The target is an ANR family transcriptional regulator from Xenorhabdus.

Target sequence: MKNETYLDIANTAIQMEKEEKYDLAASYWGKARSVATSINAQLWSEYRQEHNEKRHLLHTGYSKAKITLREGL

Starting minibinder sequence: SNLSEEEKEEKYKEAEEIKKEFDKKFDKLSEKIFKLFDEDSEESVEEVKKLLAEIEEAFNEMDIKLEIIRLALQ

Folding the sequences together gives this model.
């Protein structure tokens, strides 16, 4: 077993998503991708990393206030 | 906004149901992806890509529906 397992890192990323800490979630998905041992786990983690980076920008109101309000619903 | 407080409450409830519907689709599709994690066949890779596209489509659908609600509340 490596220092951290893929599942431990992915579960941490999911917890950050539940707390709406999307920049941290993206960071943890990047780490999960780096330790993934299968192509399909890498694809999933890469998607989740990019998705959370997008959500972070929308959540912080970087693009539009309407998107930030939408997440607060 | 021209909505009464009761009408606004109905819109908030509708938005919550839209988020719950996406969460159900996300959970279902992610479970299918997890079943393919240990497979390394070309078919499994293409199926994962298809499932990821389905998640993105569902997210975009939710985004559109929530925007309609936001405009009504504005």
């Amino acid at each position: 077993m490596k220092n951290e397992t893929y599942l431990d890192i992915a579960n941490t990323a999911i917890q950050m998503e539940k707390e709406e800490k999307y920049d941290l979630a993206a960071s943890y998905w990047g780490k999960a991708r780096s330790v993934a041992t299968s192509i399909n786990a890498q694809l999933w983690s890469e998607y989740r990393q990019e998705h959370n980076e997008k959500r972070h920008l929308l959540h912080t109101g970087y693009s539009k206030a309407k998107i930030t309000l939408r997440e607060g619903l | 906004s021209n909505l009464s407080e009761e009408e606004k409450e109905e819109k908030y409830k509708e938005a919550e149901e839209i988020k719950k519907e996406f969460d159900k689709k996300f959970d279902k599709l992610s479970e299918k992806i997890f079943k393919l994690f240990d497979e390394d066949s070309e078919e499994s890779v293409e199926e994962v890509k298809k499932l990821l596209a389905e998640i993105e489509e569902a997210f975009n659908e939710m985004d559109i529906k929530l925007e309609i609600i936001r405009l009504a509340l504005q």

All structures and binding outcomes here are computed predictions, not laboratory measurements.

The first mutant carries E67M, in the binder's second helix, and ranks higher than the starting design. Neither glutamate nor methionine makes steady contact with the target here. Elsewhere, binder Asn60 gains a hydrogen bond to target Lys54 and binder Phe37 leaves target Tyr6, which does not clearly explain the gain. This mutant becomes the reference, the best design so far, on which new mutants are built and against which they are judged.

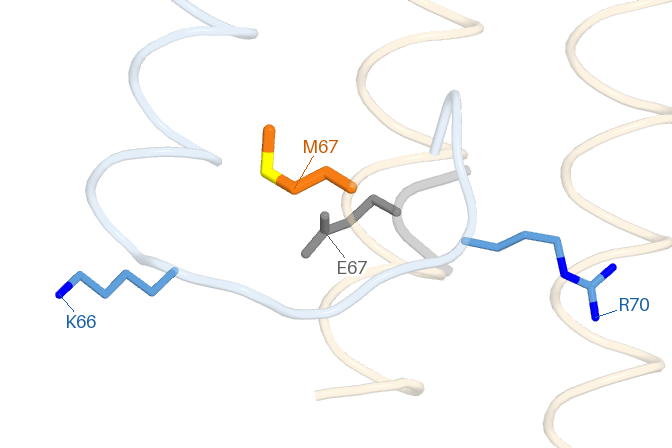
E67M with target Lys66 and Arg70, showing the old side chain in gray, the new one in orange and target residues in blue. Dashes in these pictures mark polar contacts in a single prediction; only those that persist from model to model count as bonds in the text.

L73K, near the end of the second helix, lowers predicted affinity. The binder's leucine rests against target Leu69, whereas lysine finds no lasting partner, and binder Phe59 and Asn60 lose touch with target Lys54. A charged side chain is probably a poor match for this nonpolar spot, and the leucine stays.

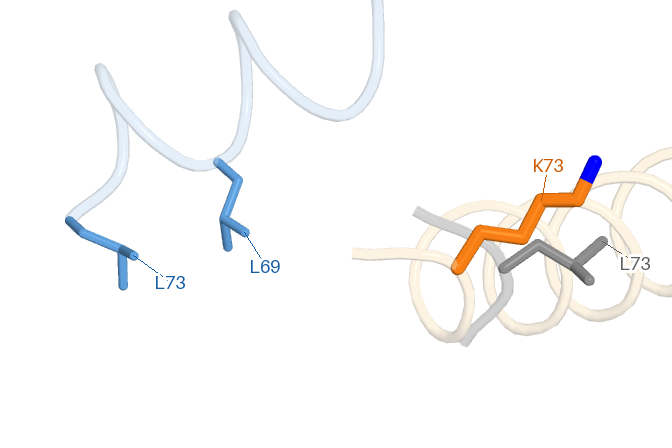
L73K in the binder, with the target's Leu69 and Leu73.

D63A, also in the second helix, is expected to help. Aspartate only grazes target Leu58, while alanine packs against it, plausibly because a methyl group suits a leucine neighbor better than a carboxylate does. The binder also shifts, so that its Phe22 meets target His51, its Phe26 meets Arg48 and its Asp23 forms a salt bridge with Arg55. Some contacts go, including binder Phe34 with target Trp44 and the Asn60 hydrogen bond. D63A is carried forward.

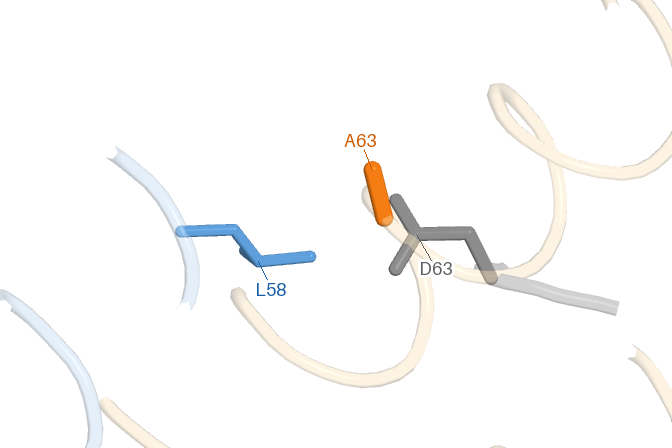
D63A beside target Leu58.

With L52I in the second helix, predicted affinity rises. Leucine touches target Leu43, Trp44 and Tyr47, and isoleucine keeps just the aromatic partners. Binder Tyr12 gains contact with target Leu73, while binder Glu56 stops hydrogen bonding to target Tyr47. Branching closer to the backbone may fit the rings better, though the contacts leave the cause uncertain. Ile52 joins the reference.

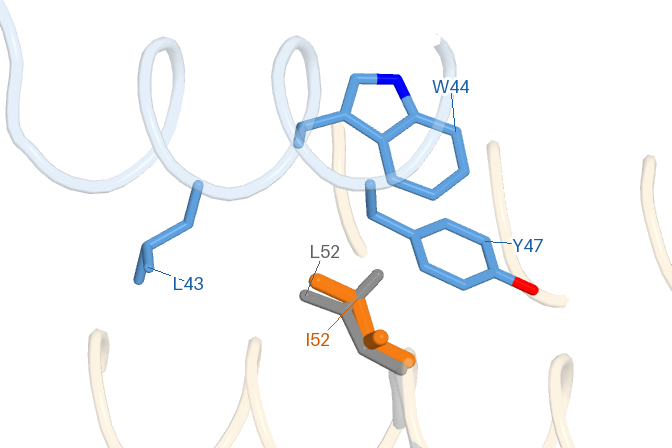
L52I with target Leu43, Trp44 and Tyr47.

D23Q, in the first helix, leaves the ranking about the same. The salt bridge to target Arg55 becomes a hydrogen bond, binder Phe22 settles against that arginine, and binder Glu56 regains a hydrogen bond to target Tyr47. A neutral polar partner seems to serve Arg55 about as well as a charged one. The reference is unchanged.

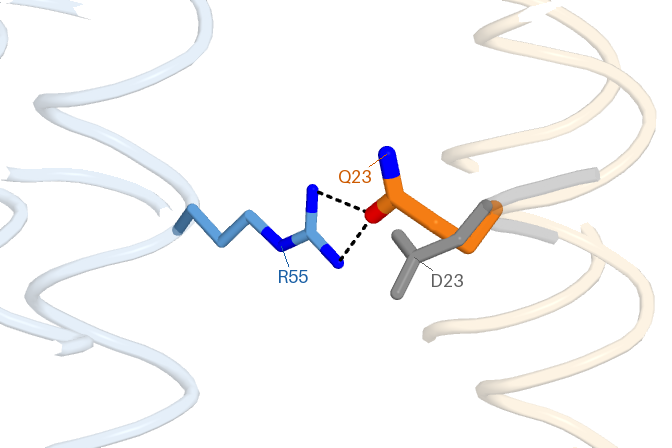
D23Q beside target Arg55.

K49R, in the second helix, makes little difference to predicted affinity. Both side chains lie against target Leu43, presumably through the nonpolar stem that each carries beneath its positive charge. The reference keeps Lys49.

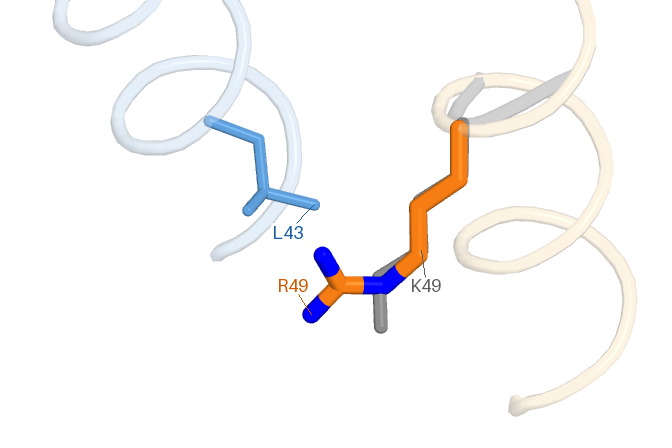
K49R beside target Leu43.

A mutant combining V45E, I52A and I69M, all in the second helix, ranks far lower. Glu45 touches target Ile39, as valine does, and adds Leu43, placing a charge beside hydrophobic residues. Ala52 still reaches target Tyr47 but no longer Trp44, and binder position 69 has no steady contact either way. The binder moves, and its Tyr12, Phe26 and Val48 lose packing. Both the misplaced charge and the lost bulk at Trp44 are plausible causes, but they cannot be separated. None of these mutations is kept.

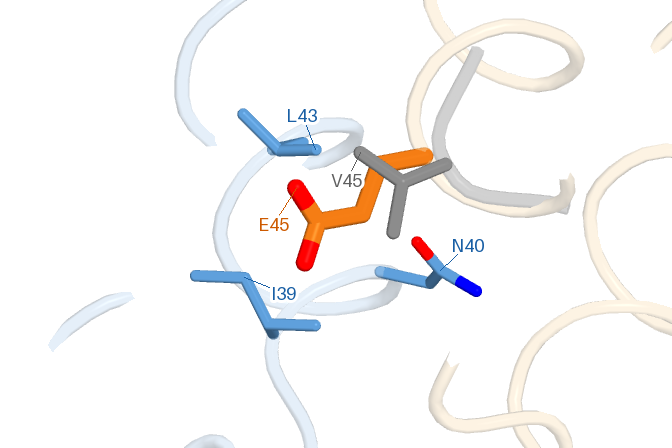
V45E with target Ile39, Asn40 and Leu43.

E16H, in the first helix, is expected neither to help nor to hurt. Glutamate only brushes target Gly72 and histidine has no consistent partner, so little seems to be at stake. Binder Glu56 picks up a hydrogen bond to target Tyr47 without evident benefit, and the reference stands.

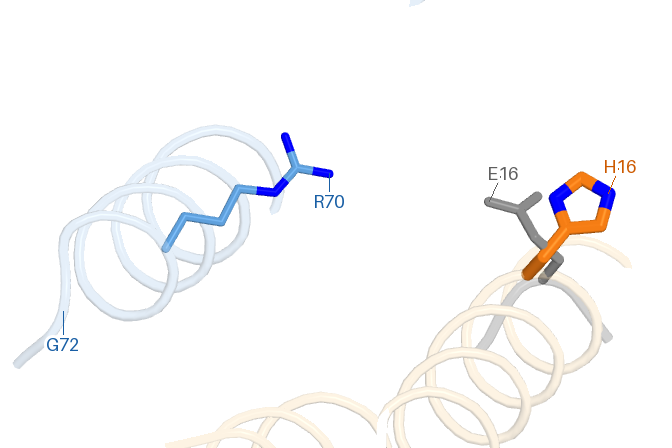
E16H with target Arg70 and Gly72.

Predicted affinity falls sharply when D23V in the first helix is combined with I52W and R70Y in the second. Val23 gives up the salt bridge to target Arg55. Trp52 keeps target Trp44 and Tyr47 and extends to Arg48 and His51, but the binder is displaced and its Ile55 comes off Trp44. Tyr70 retains target Tyr62 while losing the arginine's contact with Gly61 and its hydrogen bond to the Leu58 backbone. Crowding by tryptophan and the loss of polar contacts could each contribute. The mutant is set aside.

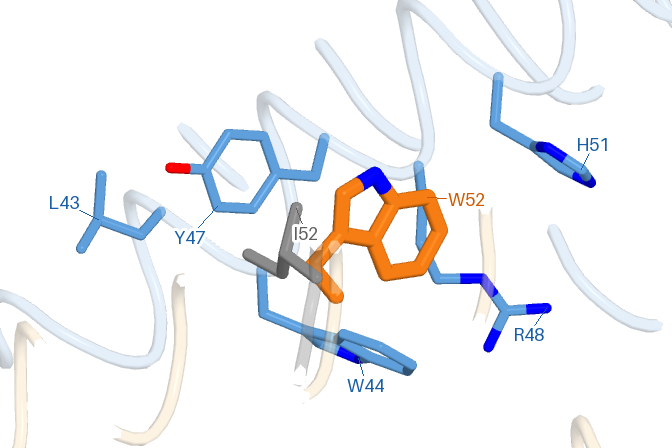
I52W with target Leu43, Trp44, Tyr47, Arg48 and His51.

F59L, in the second helix, is expected to hurt. The phenylalanine ring spans target His51, Lys54, Arg55 and Leu58, and leucine falls short of Leu58. Binder Leu66 also loses that residue, and binder Tyr12 leaves target Leu73. Hydrophobic character without the ring's reach appears insufficient, and Phe59 stays.

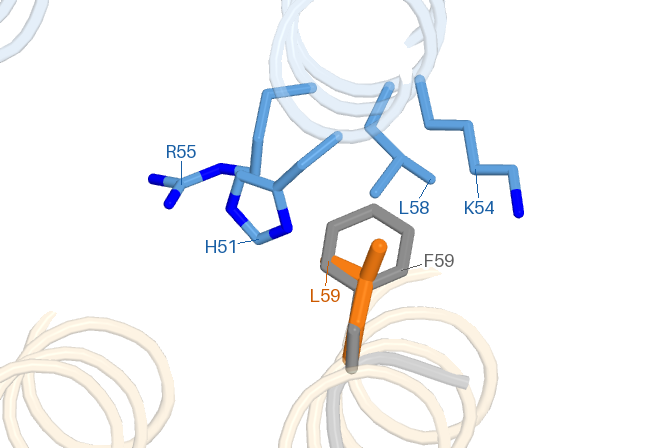
F59L with target His51, Lys54, Arg55 and Leu58.

The E16K mutant ranks about level with the reference. Lysine trades the glancing contact with target Gly72 for no steady contact, although binder Tyr12 gains a hydrogen bond to the backbone of target Arg70. With glutamate, histidine and lysine faring alike, charge seems unimportant at this first-helix position. Glu16 remains.

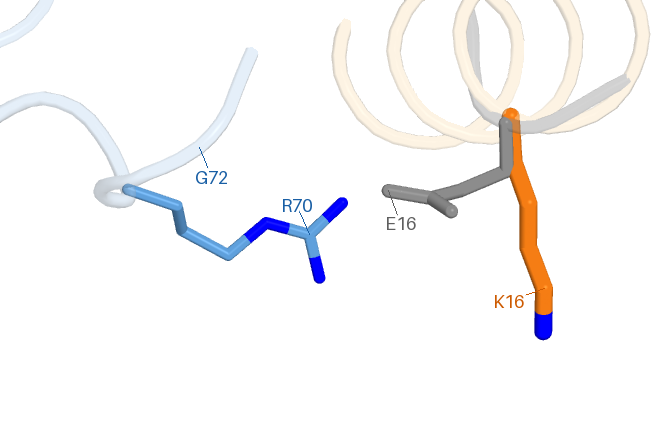
E16K with target Arg70 and Gly72.

Together, the first-helix mutations Y12F, F26H and S30A rank much lower. Position 12 leaves target Leu73 and lies against Tyr62, Ala65 and Lys66 as well as Leu69. His26 offers a hydrogen bond to target Arg48 in place of phenylalanine's packing across Trp44, Arg48 and His51, while Ala30 touches Trp44 as serine does. Binder Glu56 also loses its salt bridge to target Lys54 and ends up near the like-charged Glu50. Lost packing and charge repulsion may outweigh the new contacts, but no single mutation can be blamed, and all are dropped.

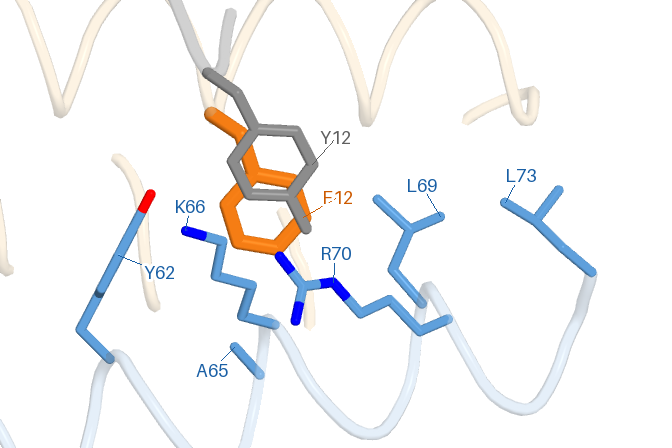
Y12F with target Tyr62, Ala65, Lys66, Leu69, Arg70 and Leu73.

Combining D23Q and F37V in the first helix with V45Y in the second raises predicted affinity. Gln23 again swaps the salt bridge to target Arg55 for a hydrogen bond. Val37 keeps target Ala41 and Trp44, gives up Tyr6 and Asn40, and makes a backbone hydrogen bond to Ser38. Tyr45 covers target Leu43 in addition to Ile39, a nonpolar patch that should suit a broad ring. Binder Phe34 gains target Leu7 and binder Ser30 bonds to Arg48, while binder Phe26 and Lys49 leave Trp44 and Leu43, respectively. Since D23Q alone is neutral, the gain probably involves position 37, position 45 or both. The whole set enters the reference.

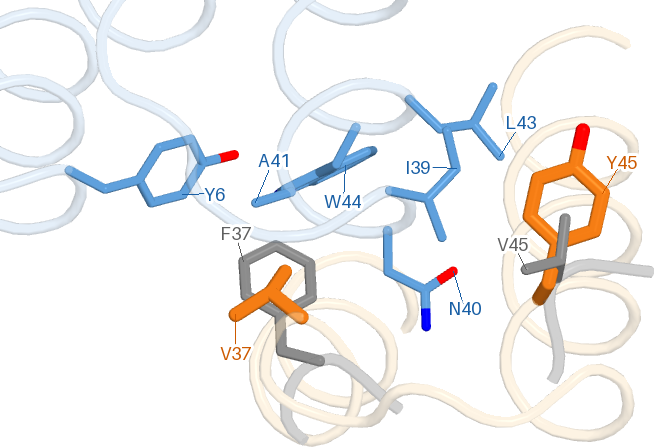
F37V and V45Y with target Tyr6, Ile39, Asn40, Ala41, Leu43 and Trp44.

V37L has no appreciable effect on the ranking. Leucine reaches target Tyr6 and Asn40 instead of Ala41, and preserves both the Trp44 contact and the backbone hydrogen bond to Ser38. This end of the first helix apparently accepts more than one hydrophobic shape. Val37 is retained.

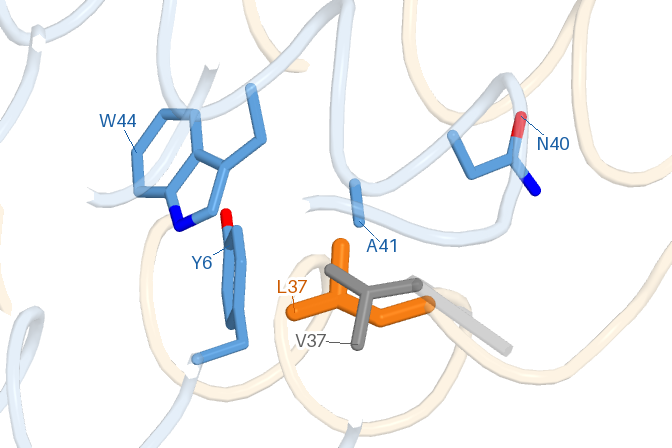
V37L with target Tyr6, Asn40, Ala41 and Trp44.

F22I and F26I in the first helix, with Q74H at the binder's C terminus, are expected to hurt considerably. Ile22 loses the ring's hold on target His51 and Arg55, and Ile26 keeps His51 but not Arg48. His74 rests on target Ala65, whereas glutamine skims Leu69. Binder Glu9 and Tyr12 also lose contacts with target Arg70, as does binder Phe34 with Trp44. Removing neighboring rings together is a likely cause, though the mutations are not tested separately. The reference stays as it is.

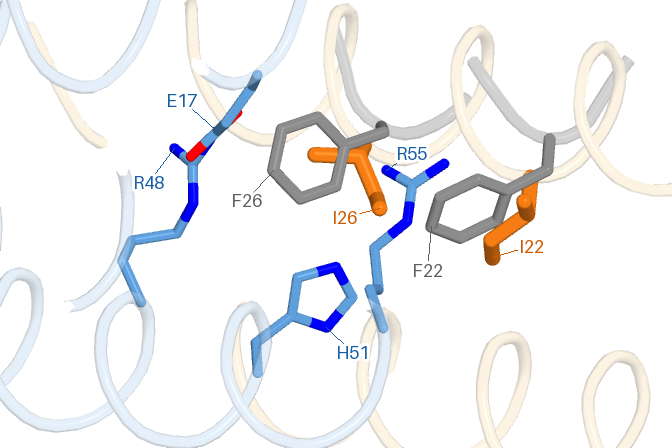
F26I and F22I with target Glu17, Arg48, His51 and Arg55.

Predicted affinity holds roughly steady with R70F, late in the binder's second helix. Phenylalanine lies against target Tyr62 as arginine does, but its side chain cannot hydrogen bond to the Leu58 backbone. Binder Glu9 loses its salt bridge, and Tyr12 its packing, with the target's own Arg70. These interactions seem dispensable here, or else the ring compensates. The mutation is not adopted.

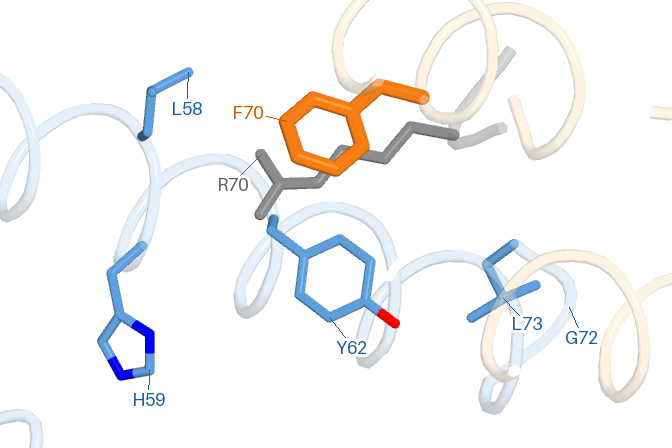
R70F in the binder, with target Leu58, His59, Tyr62, Gly72 and Leu73.

The F59H mutant ranks lower. Histidine stays on target His51 and Arg55 but loses Lys54 and Leu58, and binder Gln23 no longer hydrogen bonds to Arg55. Like leucine, this smaller side chain misses Leu58, which suggests that the site favors a large nonpolar ring. The reference keeps Phe59.

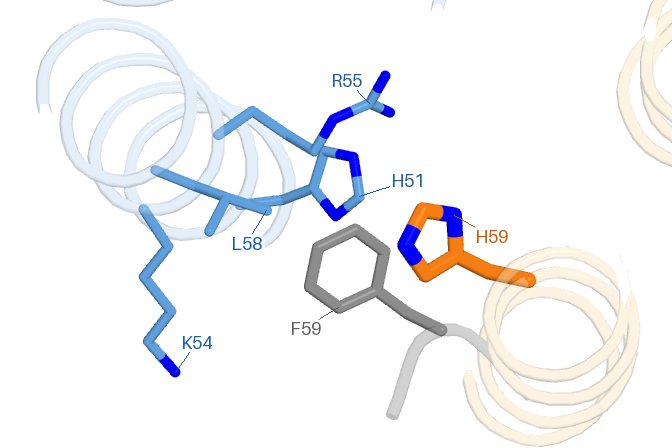
F59H with target His51, Lys54, Arg55 and Leu58.

F26L, in the first helix, ranks about the same as the reference. Phenylalanine packs against target Arg48 and His51, while leucine makes only light contact with these and with Glu17 and Arg55. The ring therefore seems unnecessary, at least while binder Phe22 is present, and its loss alone may not explain the poor showing of the mutants containing F26H or F26I. Phe26 is left in place.

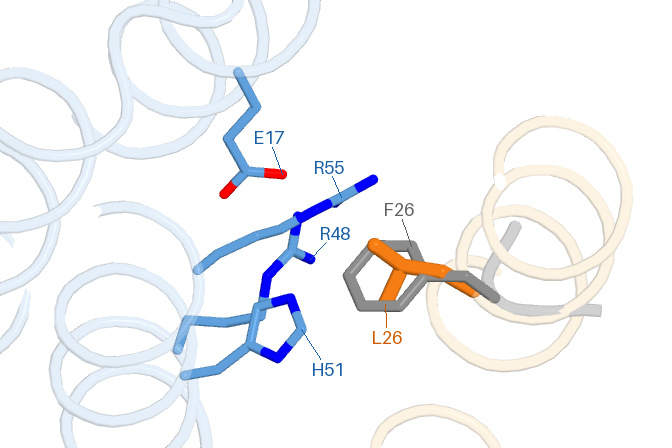
F26L with target Glu17, Arg48, His51 and Arg55.

The best design overall carries D23Q, F37V, V45Y, L52I, D63A and E67M. It ranks far higher than the starting design, and its interface is predicted with confidence.

Final sequence: SNLSEEEKEEKYKEAEEIKKEFQKKFDKLSEKIFKLVDEDSEESYEEVKKLIAEIEEAFNEMAIKLMIIRLALQ

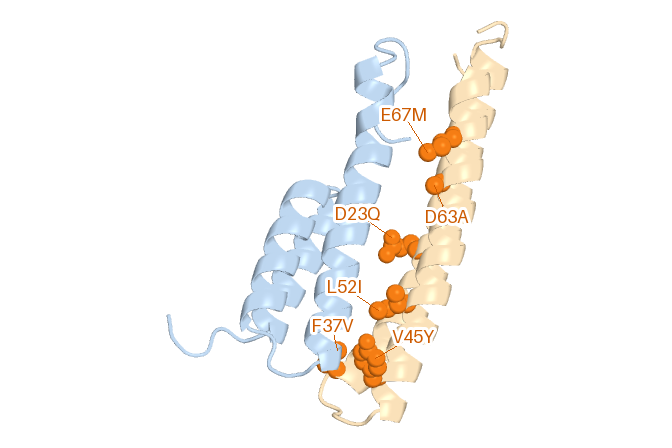
The final complex, with the target in pale blue, the binder in pale orange and side chains that differ from the start as orange spheres.

The predictions favor a binder that covers target Trp44 and Tyr47 with hydrophobic side chains, here Ile33, Phe34, Val37, Ile52 and Ile55. Isoleucine is preferred to leucine at binder position 52, and valine or leucine serves at 37. Tyr45, over target Ile39 and Leu43, belongs to a favorable combination. Further along the target helix, binder position 59 does best with phenylalanine reaching from His51 to Leu58, and Phe22 probably supports it. Alanine is favored over aspartate at binder position 63 and leucine over lysine at 73, both facing target leucines. Methionine is favored at 67 for no evident structural reason.

Among the polar contacts, target Arg55 accepts aspartate or glutamine at binder position 23, and the modelled interface pairs binder Glu56 with target Tyr47 and Lys54. Binder positions 16, 26, 49 and 70 tolerate the single mutations tried. The predictions argue most directly against a smaller side chain at 59 and against charge at 63 or 73. Less certainly, because the evidence comes from combined mutations, they disfavor glutamate at 45, a very small or very bulky residue at 52, and removing the rings at 22 and 26 together.